# Shaping a minibinder for a bacterial thioesterase domain-containing protein

The target is a bacterial thioesterase domain-containing protein.

Target sequence: MQDMRSRTTTWIDPRASAAAHEGLSGLAWLEAIVAGRIPQPPISATLDFVIVEARHGFAAFEGTPGEHVLNPMGSVHGGYACTLLDSALGSAVMSVLDAGTAYGTVQIGVHLVRPIGVETGRVRCEARIVHRGRALATASGELVDREGRVLAHGTTTCALFPRARS

Starting minibinder: SLEDDKISGLRFLEYFESILEETDDENIKQASAFLYMELFDALPHMRLSKENYNKIVSYILAGKYKEMIAFMREIVKSR

Modelled complex:
Amino acid sequence: MQDMRSRTTTWIDPRASAAAHEGLSGLAWLEAIVAGRIPQPPISATLDFVIVEARHGFAAFEGTPGEHVLNPMGSVHGGYACTLLDSALGSAVMSVLDAGTAYGTVQIGVHLVRPIGVETGRVRCEARIVHRGRALATASGELVDREGRVLAHGTTTCALFPRARS
Amino acid sequence: SLEDDKISGLRFLEYFESILEETDDENIKQASAFLYMELFDALPHMRLSKENYNKIVSYILAGKYKEMIAFMREIVKSR
Repeated sequence: MQDMRSRTTTWIDPRASAAAHEGLSGLAWLEAIVAGRIPQPPISATLDFVIVEARHGFAAFEGTPGEHVLNPMGSVHGGYACTLLDSALGSAVMSVLDAGTAYGTVQIGVHLVRPIGVETGRVRCEARIVHRGRALATASGELVDREGRVLAHGTTTCALFPRARS
Repeated sequence: SLEDDKISGLRFLEYFESILEETDDENIKQASAFLYMELFDALPHMRLSKENYNKIVSYILAGKYKEMIAFMREIVKSR
């Protein structure tokens, strides 16, 4: 048998995290995640990235892609960058929402402009609000390596809606 | 409650009307229409019958968003 690789992933029941969102603005909720008072979402354990900063209209994620996210050709899967951008872009939108407002992503666009490998090491994805309308919000973002070279960039459009009543 | 769901359903439709004013992008309008239909359908007292669901989808695919909204307002009234 070949030399096998394995990893264990654990996560907290996401329903508990969703309940903790009750009554918090989007920014306050993100700040609680950054501070460790609310768990990072389960996708963070699967793909090895986390939100590291949140401010009004801004969010940043960091990750260190390893062997477990490689494509069959040995490069980091393009979907890793896409998921990281989606997370940062959506968090930038979340960061400007009041407690009664939610969002759903209706469009994401991503340009993959530089290959990522295990040798790339830690990557950083920053996203900023571009437009915050009454029912639409848009954001843009970039994924960079440790030297600041752009690996990918993208945009999101999100539809806003009131949180469902129980 | 039925009244809470009626209020929420009408607010979803108002948000969709705002999207129609905020953008001319047909892809964004269509994707948003599906999102708001699904949010509406998720309300326990607004759950769509198969017939109503198919009718709403036909409006969305035809880009007849004002007709979609009017039809869904009638669904709220009928509850």

Every structure and binding outcome described here is a computational prediction, not a measurement.

## The target's strands and R165

The first candidate carries I28V. In the starting design, our initial parent, I28 sits on the binder's second helix against target V106, Q107, L136 and T157. True or false: I28V is predicted to outperform the parent? False, the two roughly tie, and the parent stays. Valine keeps only the contact with target T157, which suggests that isoleucine's extra reach adds little.

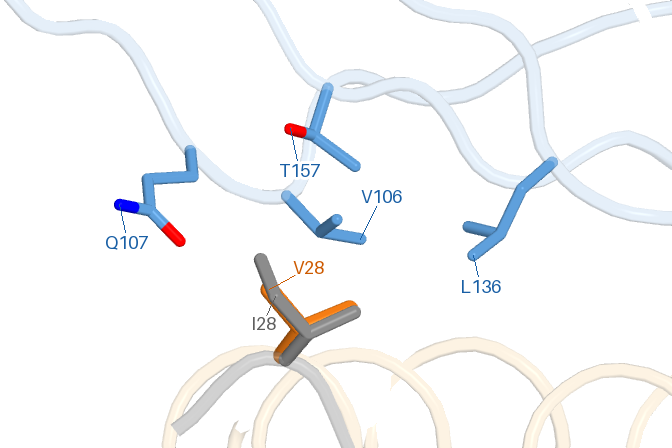
I28V beside target V106, Q107, L136 and T157, with the old side chain gray, the new one orange and target residues blue. The close-ups each come from a single predicted structure, whose polar contacts are dashed; the text counts only contacts that most of the models share.

D4, on the binder's first helix, forms a salt bridge with target R165. Is D4Y expected to bind worse? No, about equally, so D4 remains. Tyrosine rests against the same arginine, and that contact may make up for the lost charge pair.

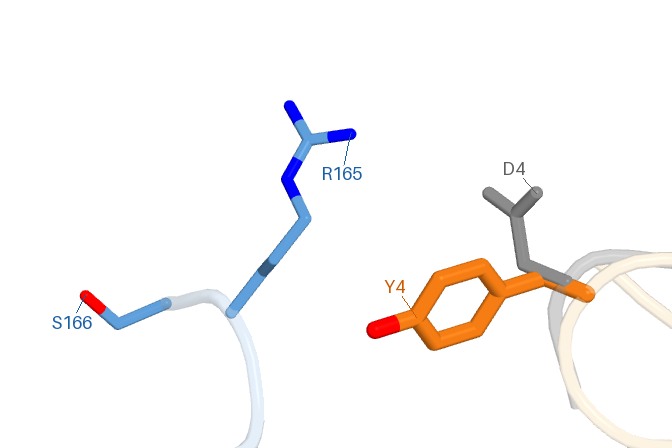
D4Y with target R165 and S166.

D4Q+L35N alters that salt-bridging aspartate along with a second-helix leucine that touches target V106. What is the predicted verdict? Strongly detrimental. The candidate has no reliable bound position, so there are no contacts to read. Since the binder tolerates tyrosine at position 4, the likelier culprit is polar asparagine facing a hydrophobic surface, though neither change is tested alone.

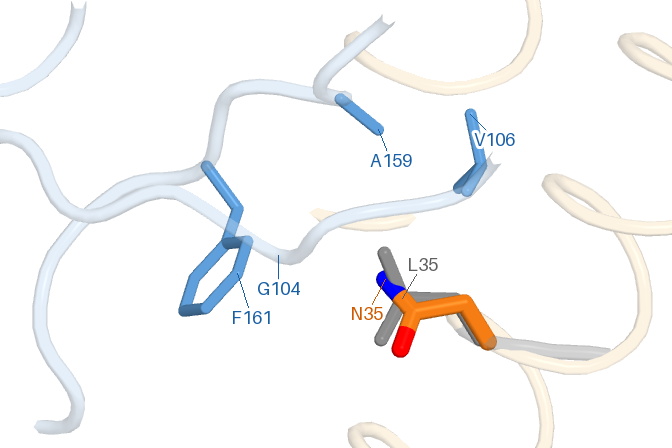
L35N, with the candidate laid onto the parent's pose, near target G104, V106, A159 and F161.

## Along the first helix and into the second

R11E reverses the charge of a first-helix residue that leans on target P162. True or false: this candidate is predicted to bind less tightly than the parent? False; it is predicted to bind more tightly and becomes the new parent. E11 keeps the proline contact and adds a salt bridge to target R165. Binder I7 also meets that arginine, while binder I19 loses touch with target A159. Replacing a positive charge near R165 with a negative one probably turns repulsion into attraction.

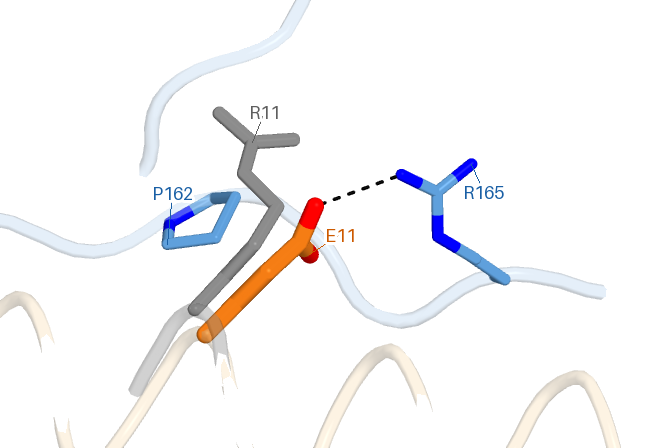
R11E with target P162 and R165.

Next door, binder F12 lies against target F161 and P162. Is F12S harmful or helpful to the modelled complex? Harmful. Serine only grazes P162, and binder D4 and I7 lose their contacts with target R165, although binder I19 regains target A159. A small polar side chain probably cannot cover the two target rings as an aromatic one does.

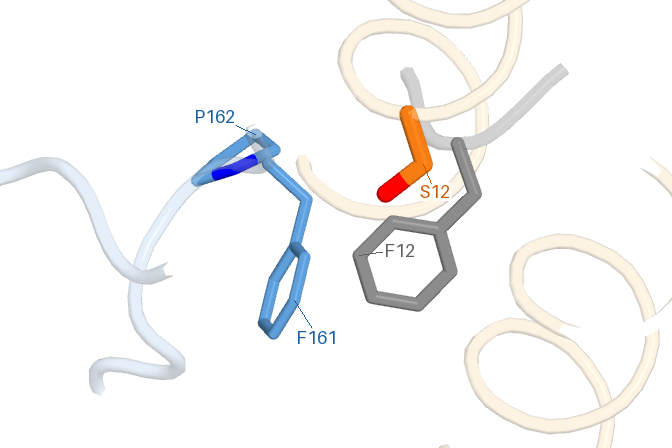
F12S with target F161 and P162.

E22D+I28Y involves both helices. Binder E22 hydrogen-bonds to the backbone of target R134, A135 and L136, while binder I28 touches target V106, Q107, L136 and T157. True or false: the pair is expected to beat the parent? False, it falls far behind, and no dependable binding arrangement emerges. Aspartate may be too short to reach the backbone, or tyrosine too bulky for isoleucine's place, but the effects cannot be separated.

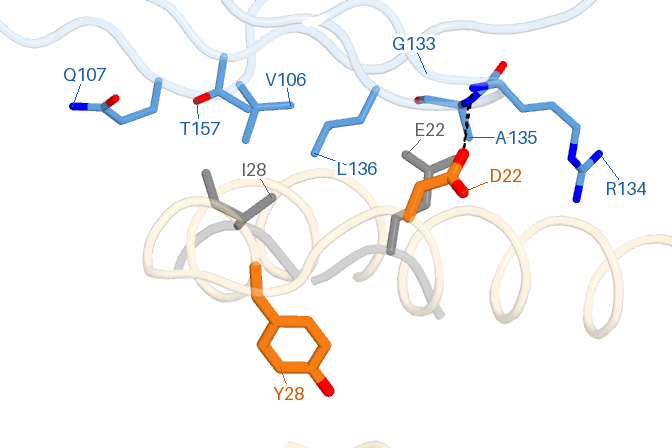
E22D+I28Y among target V106, Q107, R134, A135, L136 and T157.

I7Y+F12Y puts two tyrosines on the first helix, where I7 touches target R165 and F12 covers target F161 and P162. Is predicted binding going to get worse? No, better, and both changes join R11E in the parent. Y12 keeps both of phenylalanine's contacts, and binder L35 now reaches target F161. Y7 has no steady partner, however, and binder E11 loses its salt bridge. The contacts do not clearly explain the gain, and neither tyrosine can take sole credit.

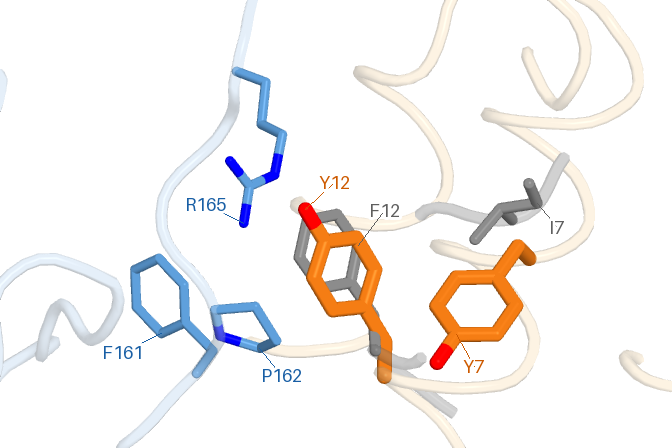
I7Y+F12Y with target F161, P162 and R165.

## The surface around target A135, L136 and A159

On the binder's second helix, S32 brushes target V106 and A159, while L35 rests on target V106 and F161. What is the computed verdict on S32F+L35V? Severely detrimental. The binder can no longer be placed on the target with confidence. Phenylalanine may crowd a narrow gap, and valine may fall short of leucine's partners; either or both could be responsible.

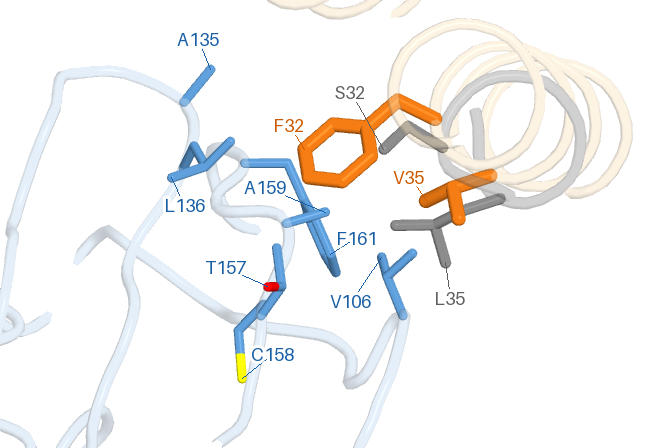
S32F+L35V near target V106, L136, A159 and F161.

Y15V replaces a first-helix ring that spans target A135, L160, F161 and P162. True or false: the candidate is predicted to bind less tightly than the parent? True, far less tightly. Valine only skims A135, L160 and P162. Binder Y12 and L35 also lose target F161, and binder Y36 trades target A159 for F161. The large ring seems both to cover this patch and to keep its neighbors seated.

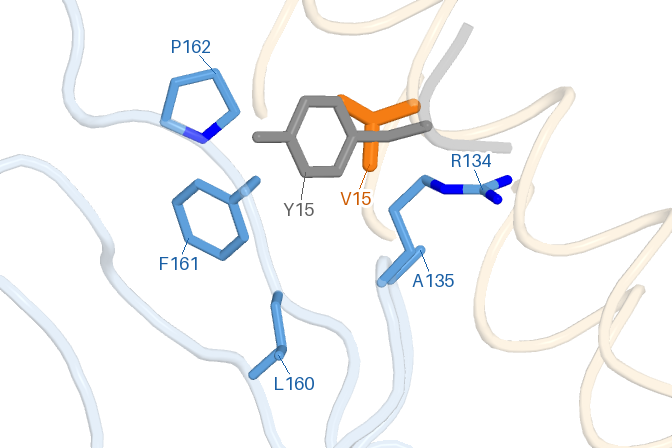
Y15V with target A135, L160, F161 and P162.

Y15F+I19W removes that same ring's hydroxyl and enlarges I19, which touches target A135 and L136 one helical turn further on. Is the pair harmful or helpful to the predicted complex? Very harmful. Yet F15 keeps tyrosine's partners and adds target R134, while W19 extends to target V106, T157, C158 and A159. Binder E14 even gains a salt bridge to target R134, although binder A31 loses target V106. These mostly richer contacts do not explain the result. Tryptophan may strain the fit, or the hydroxyl may matter.

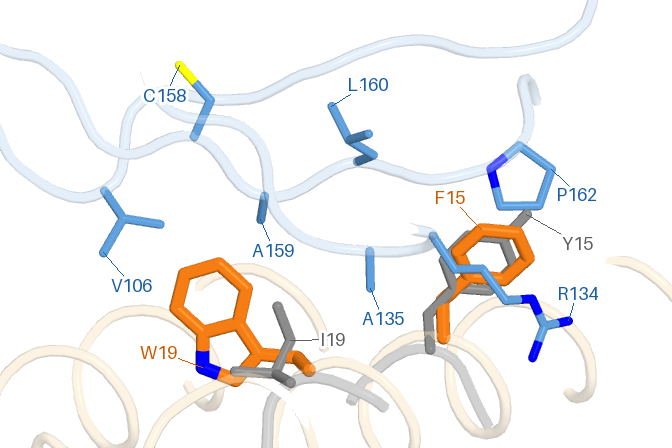
Y15F+I19W among target V106, R134, A135, C158, A159 and P162.

E22W+S32V changes the binder glutamate that hydrogen-bonds to the target backbone from R134 to L136, and the serine lightly touching target V106 and A159. True or false: this candidate would outperform the parent in predicted binding? False, it would underperform badly. W22 lies against target H131 and L136 without those hydrogen bonds, and V32 meets target V106. Binder T23 and A31 lose their contacts with target L136 and V106, respectively. The missing hydrogen bonds are a plausible cause, though crowding by valine could contribute.

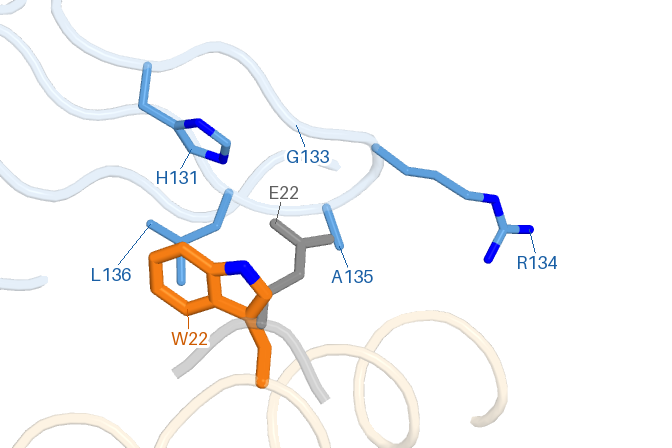
E22W with target H131, G133, R134, A135 and L136.

L35E puts a charge where the binder's leucine meets target V106 and F161. Is it expected to bind worse? Yes, worse. Glutamate makes only glancing contact with target G104, V106 and F161. A carboxylate is costly to pull out of water, and this nonpolar patch probably offers little in return.

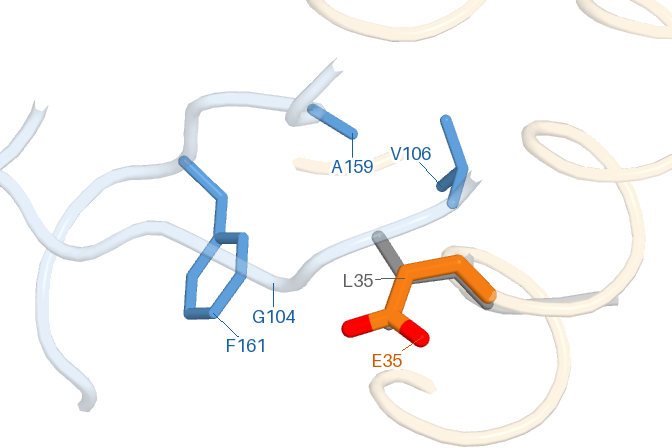
L35E near target G104, V106, A159 and F161.

I19V trims one carbon from the first-helix residue touching target A135 and L136. What verdict do the predictions give? Beneficial, and V19 is carried forward into the parent. Valine keeps both partners, while binder E22 stops nestling against target L136 but still hydrogen-bonds to its backbone. No new contact explains the gain; perhaps the smaller side chain lets the helix settle more comfortably.

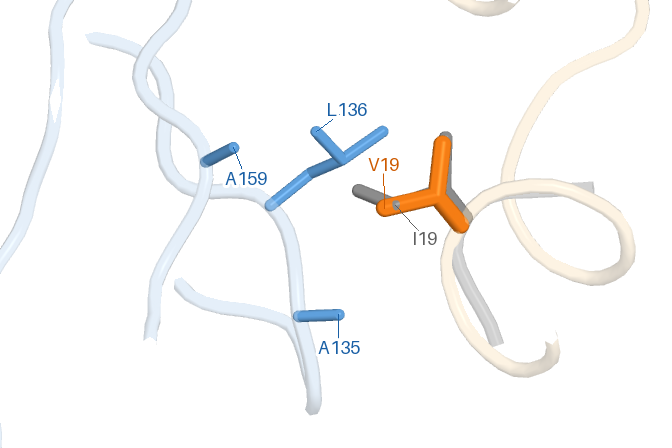
I19V with target A135, L136 and A159.

In this parent, binder S32 lightly brushes target V106, L136 and A159. True or false: S32W is modelled to bind less tightly? True, much less tightly. The candidate has no trustworthy bound pose. Here position 32 changes alone, and the likely reason is that there is no room for tryptophan. A light contact need not mean an empty pocket.

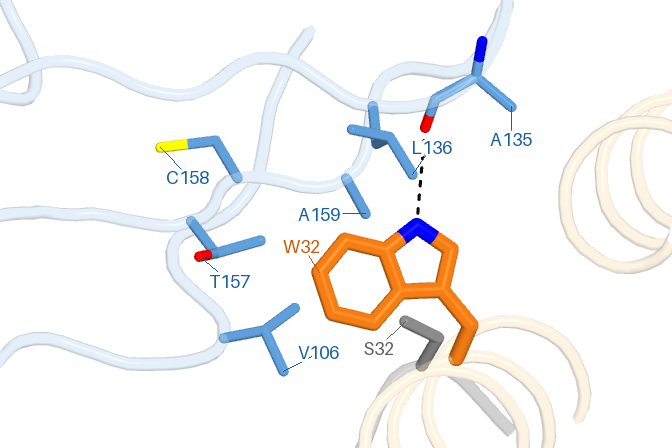
S32W among target V106, L136, T157, C158 and A159.

## The edge at target R165

Binder Y7 rests against target R165 in the current parent, and Y7I restores the starting residue. Is that harmful or helpful to the modelled complex? Neither; it is roughly neutral, so Y7 stays. Isoleucine touches the same arginine. This suggests that F12Y supplies the benefit of the earlier tyrosine pair, although the comparison now includes V19.

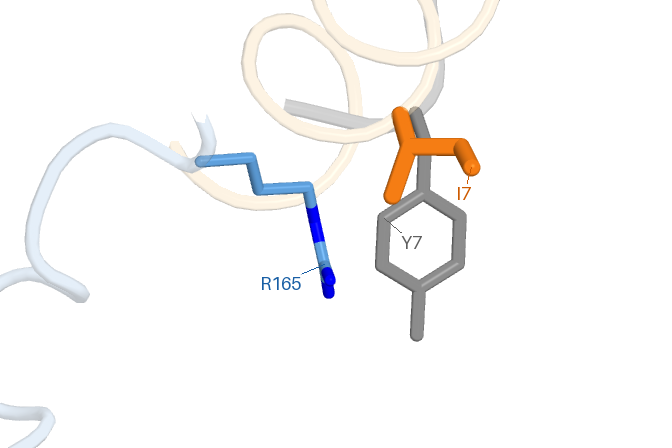
Y7I with target R165.

## The whole interface

The best design overall carries I7Y+R11E+F12Y+I19V. It has a confidently modelled interface and is predicted to bind far better than the start.

Final sequence: SLEDDKYSGLEYLEYFESVLEETDDENIKQASAFLYMELFDALPHMRLSKENYNKIVSYILAGKYKEMIAFMREIVKSR

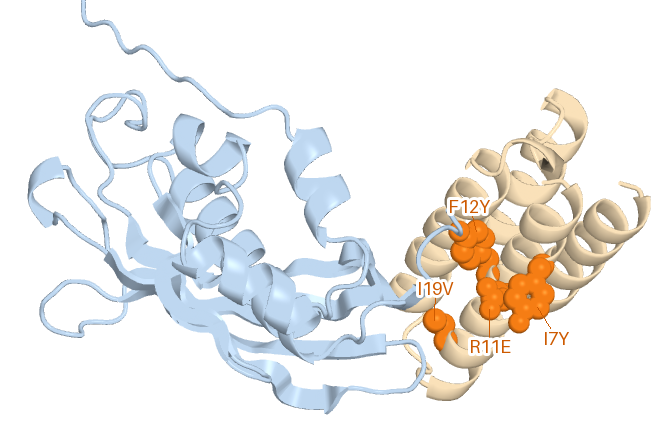
The final complex, with the target pale blue, the binder pale orange and the side chains that differ from the start as orange spheres.

What does this target want from a binder? The predictions favor aromatic rings at binder positions 12 and 15 to cover target F161 and P162, with tyrosine at both in the best design. They favor a compact hydrophobic residue at 19, where valine beats isoleucine, and leucine at 35, facing target V106 and F161. Glutamate at 22 appears worth keeping for its hydrogen bonds to the target backbone, though it is never changed alone. Binder S18, Y36 and L39 also contribute contacts but remain untested.

Near target R165, the predictions prefer glutamate to arginine at binder position 11, even though its salt bridge does not persist. There is some freedom elsewhere: aspartate or tyrosine at 4, isoleucine or tyrosine at 7, and isoleucine or valine at 28.

The predictions argue against small replacements for the rings at 12 and 15, a negative charge at 35, and bulk at 32, where serine fares best. Large aromatics at 19 or 28 and asparagine at 35 are also suspect, although that evidence comes only from paired changes.